# Mutating a minibinder against a YbjN domain protein

Target, a YbjN domain-containing protein from Henriciella mobilis: MEARPMKSLLIAAGLLALSLSAHAQETIVEYLSDDVVQTAFTENGSSDAQKLSSDGDEPIWAGTIDGYTIYLSGVACDEMNQQCQGLRLISIQNYPSNVTDKAAFLASTNEMFAAVKTASFDDESWMINYYVILNGGVTQQNINELTGIYVDLVETMFDRLSGDAEASE

Starting minibinder, 63 residues: MTLEELIEKAKRYLTPEQLKKFLEKVEEVKEEYDDPEEIFNIGLTEARAFMILNWMKEYGKSQ

Here is the predicted structure of the unmutated complex.
Amino acid sequence: MEARPMKSLLIAAGLLALSLSAHAQETIVEYLSDDVVQTAFTENGSSDAQKLSSDGDEPIWAGTIDGYTIYLSGVACDEMNQQCQGLRLISIQNYPSNVTDKAAFLASTNEMFAAVKTASFDDESWMINYYVILNGGVTQQNINELTGIYVDLVETMFDRLSGDAEASE
Amino acid sequence: MTLEELIEKAKRYLTPEQLKKFLEKVEEVKEEYDDPEEIFNIGLTEARAFMILNWMKEYGKSQ
């Protein structure tokens, strides 16, 4: 069974979801929820977003948008991790193979765009972070849009850095 | 690459705790997918989610 049957099933569900999503997109969001996250991924072309955390733990989801694995974690959560007033979008890639000075590499990536923060994730990989507050309320549509913009920045940054590494300065 | 070859690569650079999470997820999903790289990516996603949560604890409260 290839991916084709999944797409056929999603076309029918997608028409219903688009109608419901139009009304839900005007909803004011103050707290992160599975519905908020699933909508943000679905509106950006992902059908595979899953919550990877257990109930009671700090929440984190992951899904695929445009071929990138995107993590979305809850932030500013209460002690029981039931209400989170922010979210963080995270993408991770291995350092390019020609990088010998990781601190210099990260410094250069942080100069590319003001909207995101880059950091080392572990010895072999780095990450792009985007922090979003929900305090005061935002529309679901705002969350959908910022998710898409984040992925566009990630794509641009990763593509540009792969080209720079190959070009060799 | 076969799934076994991909797992051997992961053993070289994942910490023991990350590798445990990775292997648990691979075992859970390996019968549901045909593509070894997809199985590997699902497992890696699980291990990295675990590390993100640890990274957030090390940086202090999520803000």

The site was a face of target β-strands and their neighbouring loops. The binder's third helix lay across it, setting T45, R48, A49, M51, I52, L53, W55 and M56 against a largely hydrophobic surface that included target I60, Y71, I90, I92 and F121. All structures and binding changes here were computed, and none was measured in the lab. Each design was compared with the parent sequence, the best found up to that point.

## The third helix and the strand face

The first design carried A49→Y, replacing an alanine that sat against target L52, I60 and Y71. Predicted affinity decreased sharply. No reliable placement emerged for the binder, probably because a tyrosine ring could not fit a space suited to a methyl group.

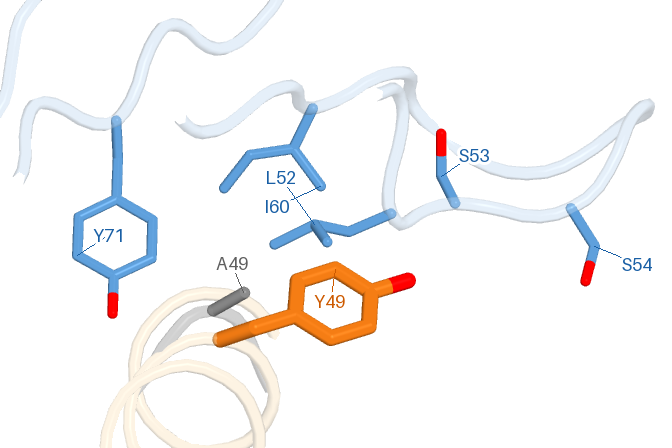
A49→Y near target L52, I60 and Y71, with the old side chain gray, the new one orange and target residues blue. Only one of the repeated predictions is pictured each time, with dashes for its possible hydrogen bonds; only those that persist from model to model count as bonds in the text.

N41→K/E46→Q changed an asparagine with no lasting target contact and a glutamate that grazed target L52. Predicted affinity increased, and this became the parent sequence. K41 hydrogen-bonded to target T64 and Q46 to the backbone of target L52, while binder R48 gained a salt bridge to target D123. The new bonds may have helped, as may a more positive charge beside an acidic target, but neither mutation was tested alone.

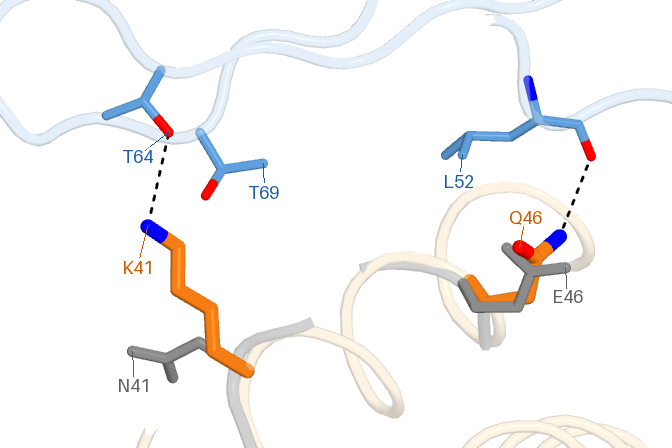
N41→K/E46→Q beside target L52, T64 and T69.

In L44→I/I52→V, the leucine had only brushed target Y71, whereas the isoleucine had nestled among target I60, Y71, I90 and I92. The result was a decrease in predicted affinity. I44 stayed marginal, V52 touched target F121 but no longer Y71 or I92, and binder contacts with target D123 disappeared. The shorter valine plausibly underfilled the hydrophobic patch, though I44 may have contributed.

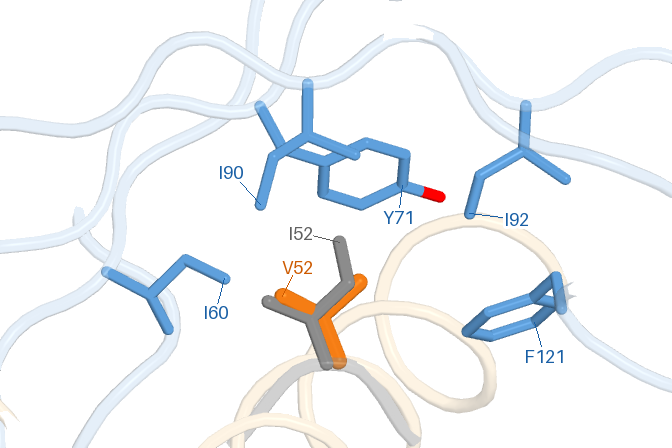
I52→V among target I60, Y71, I90, I92 and F121.

Farther along the helix came L53→Y/W55→L. The leucine had rested on target E58 and I60, and the tryptophan on target R88, F121 and M127. Predicted affinity decreased steeply. Y53 lost target I60 and L55 lost target R88, so poorer packing at either position could have been responsible.

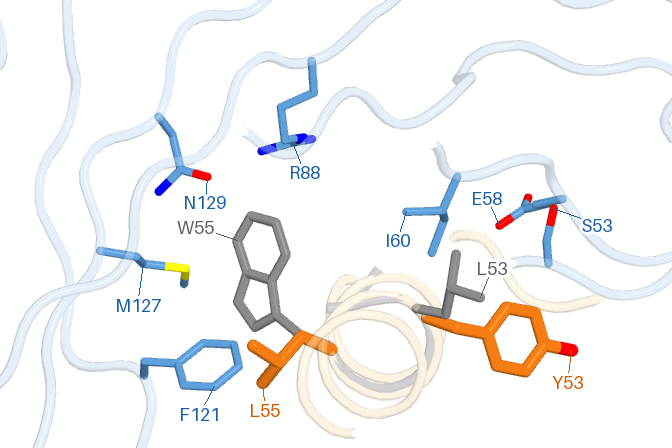
L53→Y/W55→L with target E58, I60, R88, F121 and M127.

## The edge of the site and position 45

L14→M altered a binder loop residue that lay just within reach of target D123. Here predicted affinity decreased. M14 made no steady contact, and hydrogen bonds from binder Q46 to target L52 and binder R48 to target N94 were lost. The effect seems indirect, perhaps a small change in how the helices were seated.

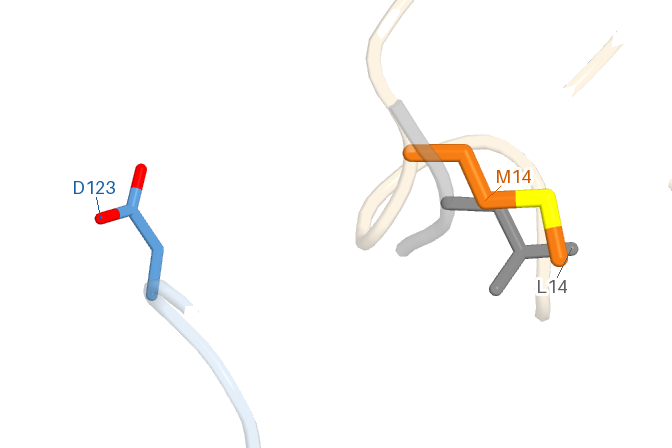
L14→M near target D123.

T45→W replaced a threonine that lay against target Y71 and made a backbone hydrogen bond with it. Predicted affinity increased, so the tryptophan joined the parent sequence. W45 spread over target D48, Q50, L52, A62, G63 and T69 and hydrogen-bonded to T69. Binder K41 now formed a salt bridge with target D48, although binder R48 lost its bridge to D123. Alanine and glycine leave room above a strand, and the broad indole probably covered surface that threonine could not reach.

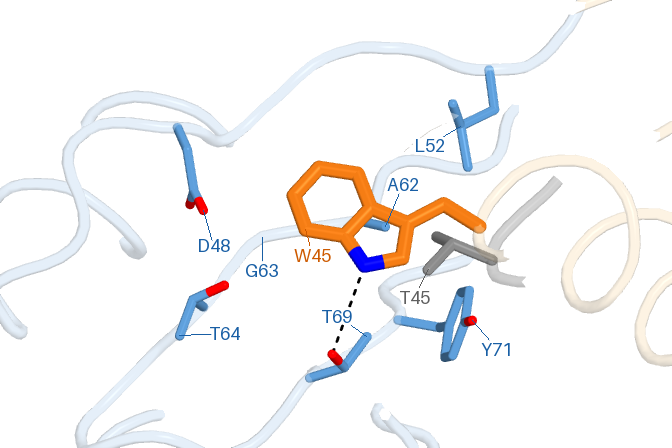
T45→W with target D48, L52, A62, G63, T69 and Y71.

W45→I/R48→N exchanged that tryptophan along with an arginine that leaned on target Y71 and I92. A large decrease in predicted affinity followed, and the model could not place the binder with confidence. Isoleucine lacks the indole's breadth and hydrogen-bond donor, but this design could not separate the two mutations.

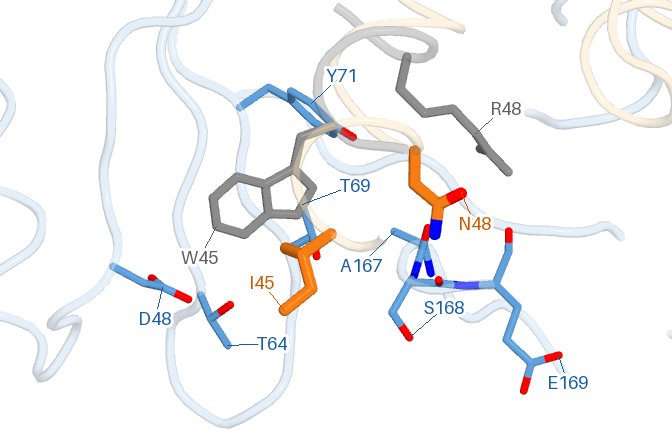
W45→I/R48→N laid onto the parent's pose, near target D48, T69 and Y71.

W45→Q/M51→F again took the indole from its patch around target A62, and also changed a methionine touching target F121. Predicted affinity decreased greatly, leaving no dependable pose. Glutamine can donate a hydrogen bond but offers little nonpolar surface, and the rigid F51 may also have fitted poorly.

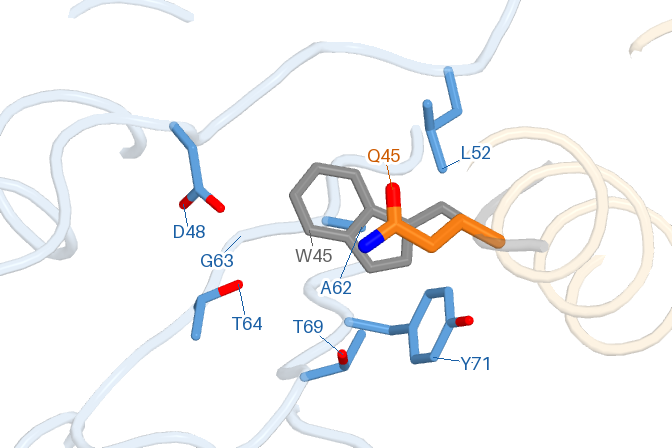
W45→Q beside target L52, A62, G63 and T69.

## The hydrophobic centre and its neighbours

Y33→F/I52→S paired a loop tyrosine that skimmed target Q50 with the isoleucine set among target I60, Y71, I90 and I92. Predicted affinity decreased markedly, and the binder's position became uncertain. A small polar serine in that hydrophobic patch was the likelier cause, consistent with the valine design, though neither isolated position 52.

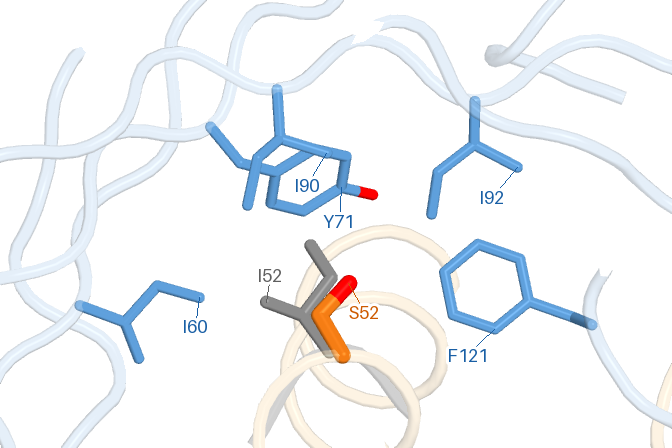
I52→S laid onto the parent's pose, among target I60, Y71, I90, I92 and F121.

W45→E changed only the tryptophan that covered target A62 and G63 and bonded to T69. The decrease in predicted affinity was large. Of the indole's partners, E45 kept just A62. Lost packing probably mattered, and a negative charge near target D48 may have added to the cost.

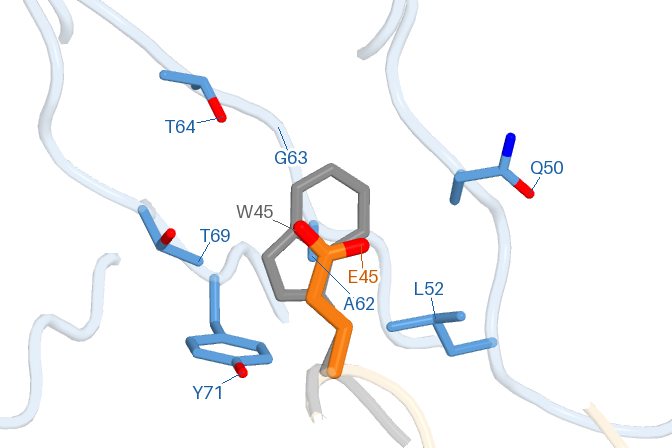
W45→E with target Q50, L52, A62, G63 and T69.

W45→F/A49→T put another aromatic ring on the same patch and enlarged the alanine next to target L52 and I60. Predicted affinity decreased substantially. The pose shifted: F45 touched target L52, A62, T69 and Y71 without the hydrogen bond, T49 lost target I60, and binder K41 parted from target D48. The smaller ring, crowding by the branched threonine, or both could explain this.

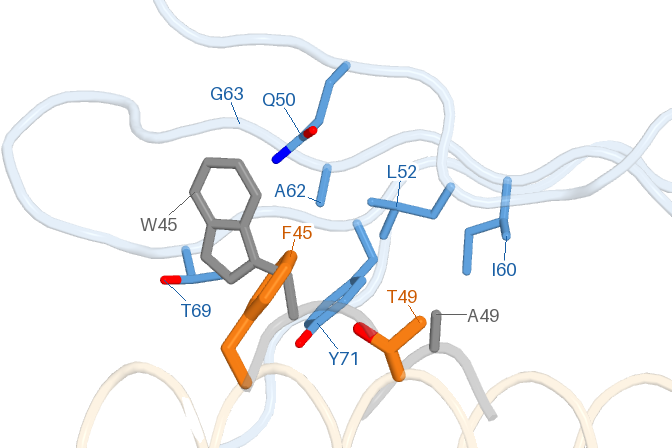
W45→F/A49→T near target L52, I60, A62, T69 and Y71.

A49→Y was then made in the tryptophan-bearing parent, where the alanine still met target L52 and I60. Once more, predicted affinity decreased sharply. The binder adopted a different pose, with Y49 against target R88, again suggesting that the ring had no room at the original spot.

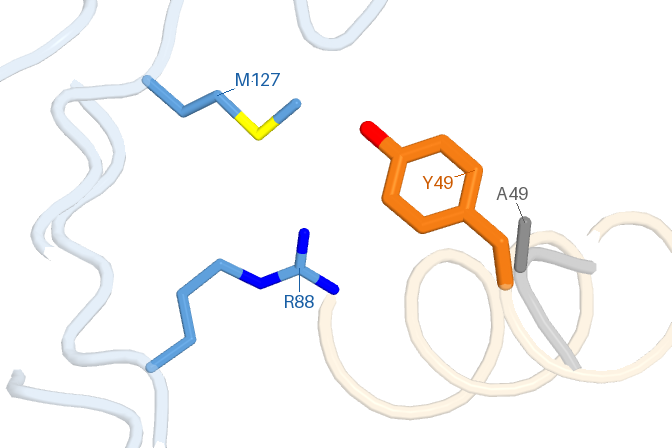
A49→Y with target R88 and M127, the old binder laid onto the new pose.

## The rim of the interface

Q18→D, in the second helix, replaced a glutamine in faint contact with target D123. Predicted affinity decreased heavily, and no trustworthy complex was obtained. Repulsion from the target's acidic D122, D123 and E124 loop is a reasonable inference, as is aspartate's poor helix propensity.

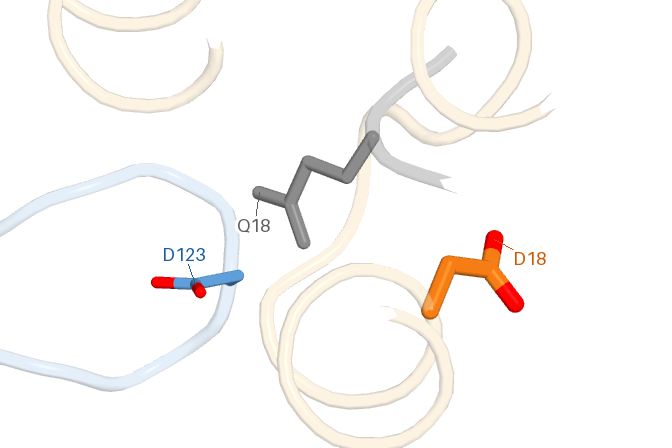
Q18→D laid onto the parent's pose, near target D123.

Y33→K changed the loop tyrosine on the fringe of target Q50. Predicted affinity increased, and the mutation was carried forward. K33 itself held no steady contact, but elsewhere binder K9 and K21 formed salt bridges with target D122 and D57, and binder Y13 settled against D122. Added positive charge may have suited the acidic target, though local contacts did not explain the gain.

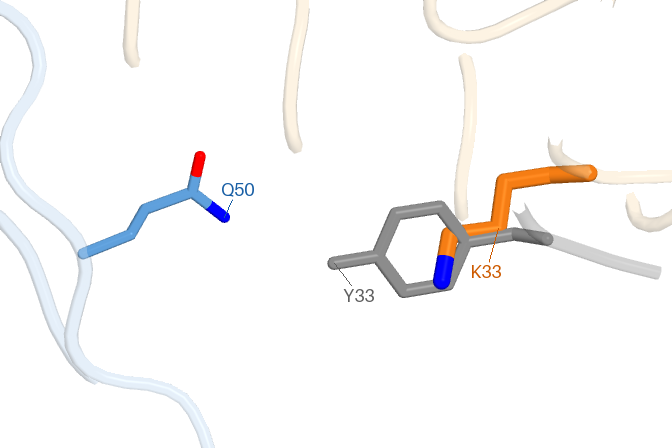
Y33→K near target Q50.

Y13→H tested the first-helix tyrosine now resting on target D122. Predicted affinity was essentially unchanged, and the parent sequence stayed. H13 had no persistent partner, which suggested that this contact contributed little.

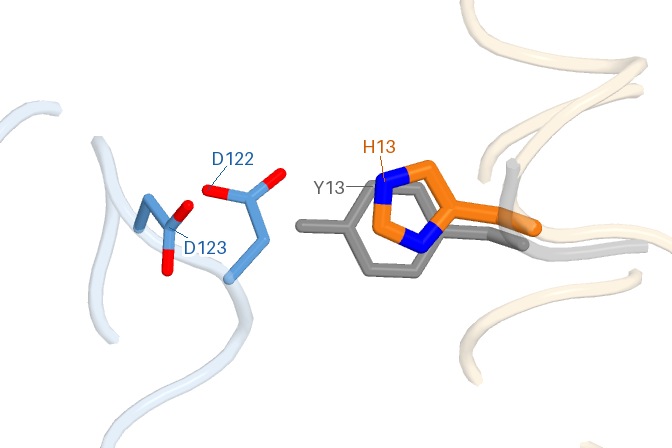
Y13→H beside target D122 and D123.

## The far end of the third helix

L53→G removed a side chain that touched target I60. Predicted affinity decreased. G53 made no lasting contact, and the salt bridges from binder K9 and K21 vanished. Glycine probably cost both packing and helix stability.

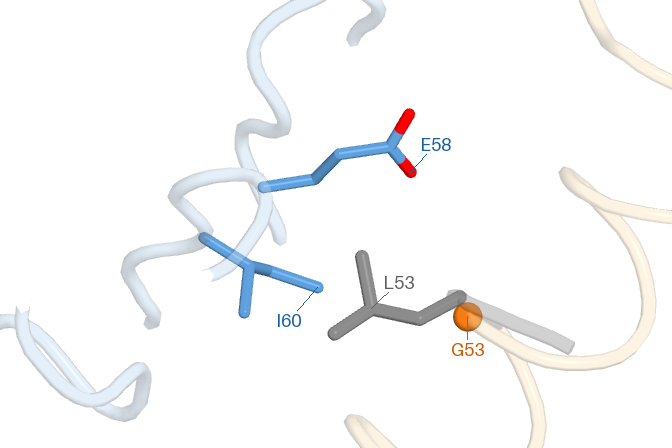
L53→G near target E58 and I60.

R48→N/M56→L replaced the arginine on target Y71 and I92 and a methionine on target S73. Predicted affinity held about level, so the parent was retained. N48 kept the arginine's partners, hydrogen-bonded to Y71 and reached target F121, while L56 touched target R88. Tolerance of asparagine here suggests that W45→I drove the earlier loss, although the backgrounds differed.

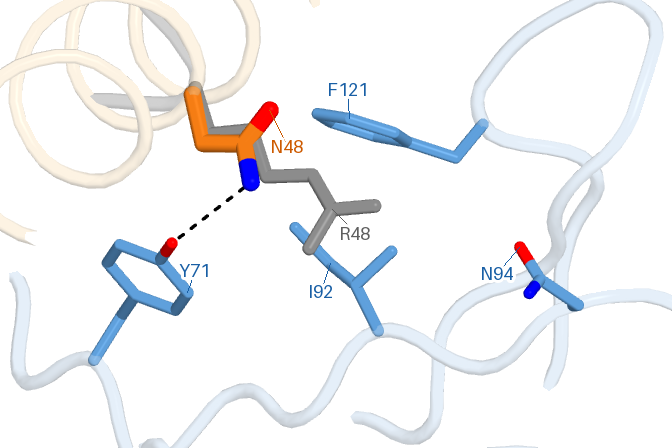
R48→N among target Y71, I92, N94 and F121.

## What the target asks of a binder

The best design overall combined N41→K, E46→Q, T45→W and Y33→K. Its modelled interface was confident, and its predicted affinity was far above that of the start.

Final sequence: MTLEELIEKAKRYLTPEQLKKFLEKVEEVKEEKDDPEEIFKIGLWQARAFMILNWMKEYGKSQ

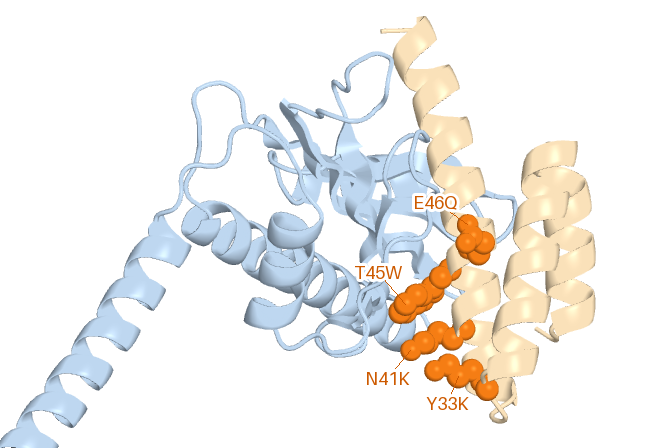
The final complex, with the target pale blue, the binder pale orange and side chains that differ from the start as orange spheres.

The predictions favor a third helix whose side chains match the strand face in size. Binder position 45 did best with tryptophan, covering target A62 and G63 and bonding to T69. Position 49 favored a small alanine against target L52 and I60, and position 53 a leucine on I60. Isoleucine at 52, in the target's hydrophobic centre, and tryptophan at 55, on target M127, appear worth keeping, though the evidence came from paired mutations. Positions 13, 48 and 56 seemed more forgiving.

Around this core, the predictions favor basic residues facing the target's aspartates: binder K41 with D48, K21 with D57, K9 with D122 and R12 with D123, alongside binder Q46 bonding to the backbone of target L52. They disfavor bulk at binder position 49, smaller side chains at 45 or 52, glycine at 53, methionine at 14, and acidic residues at 18 or 45.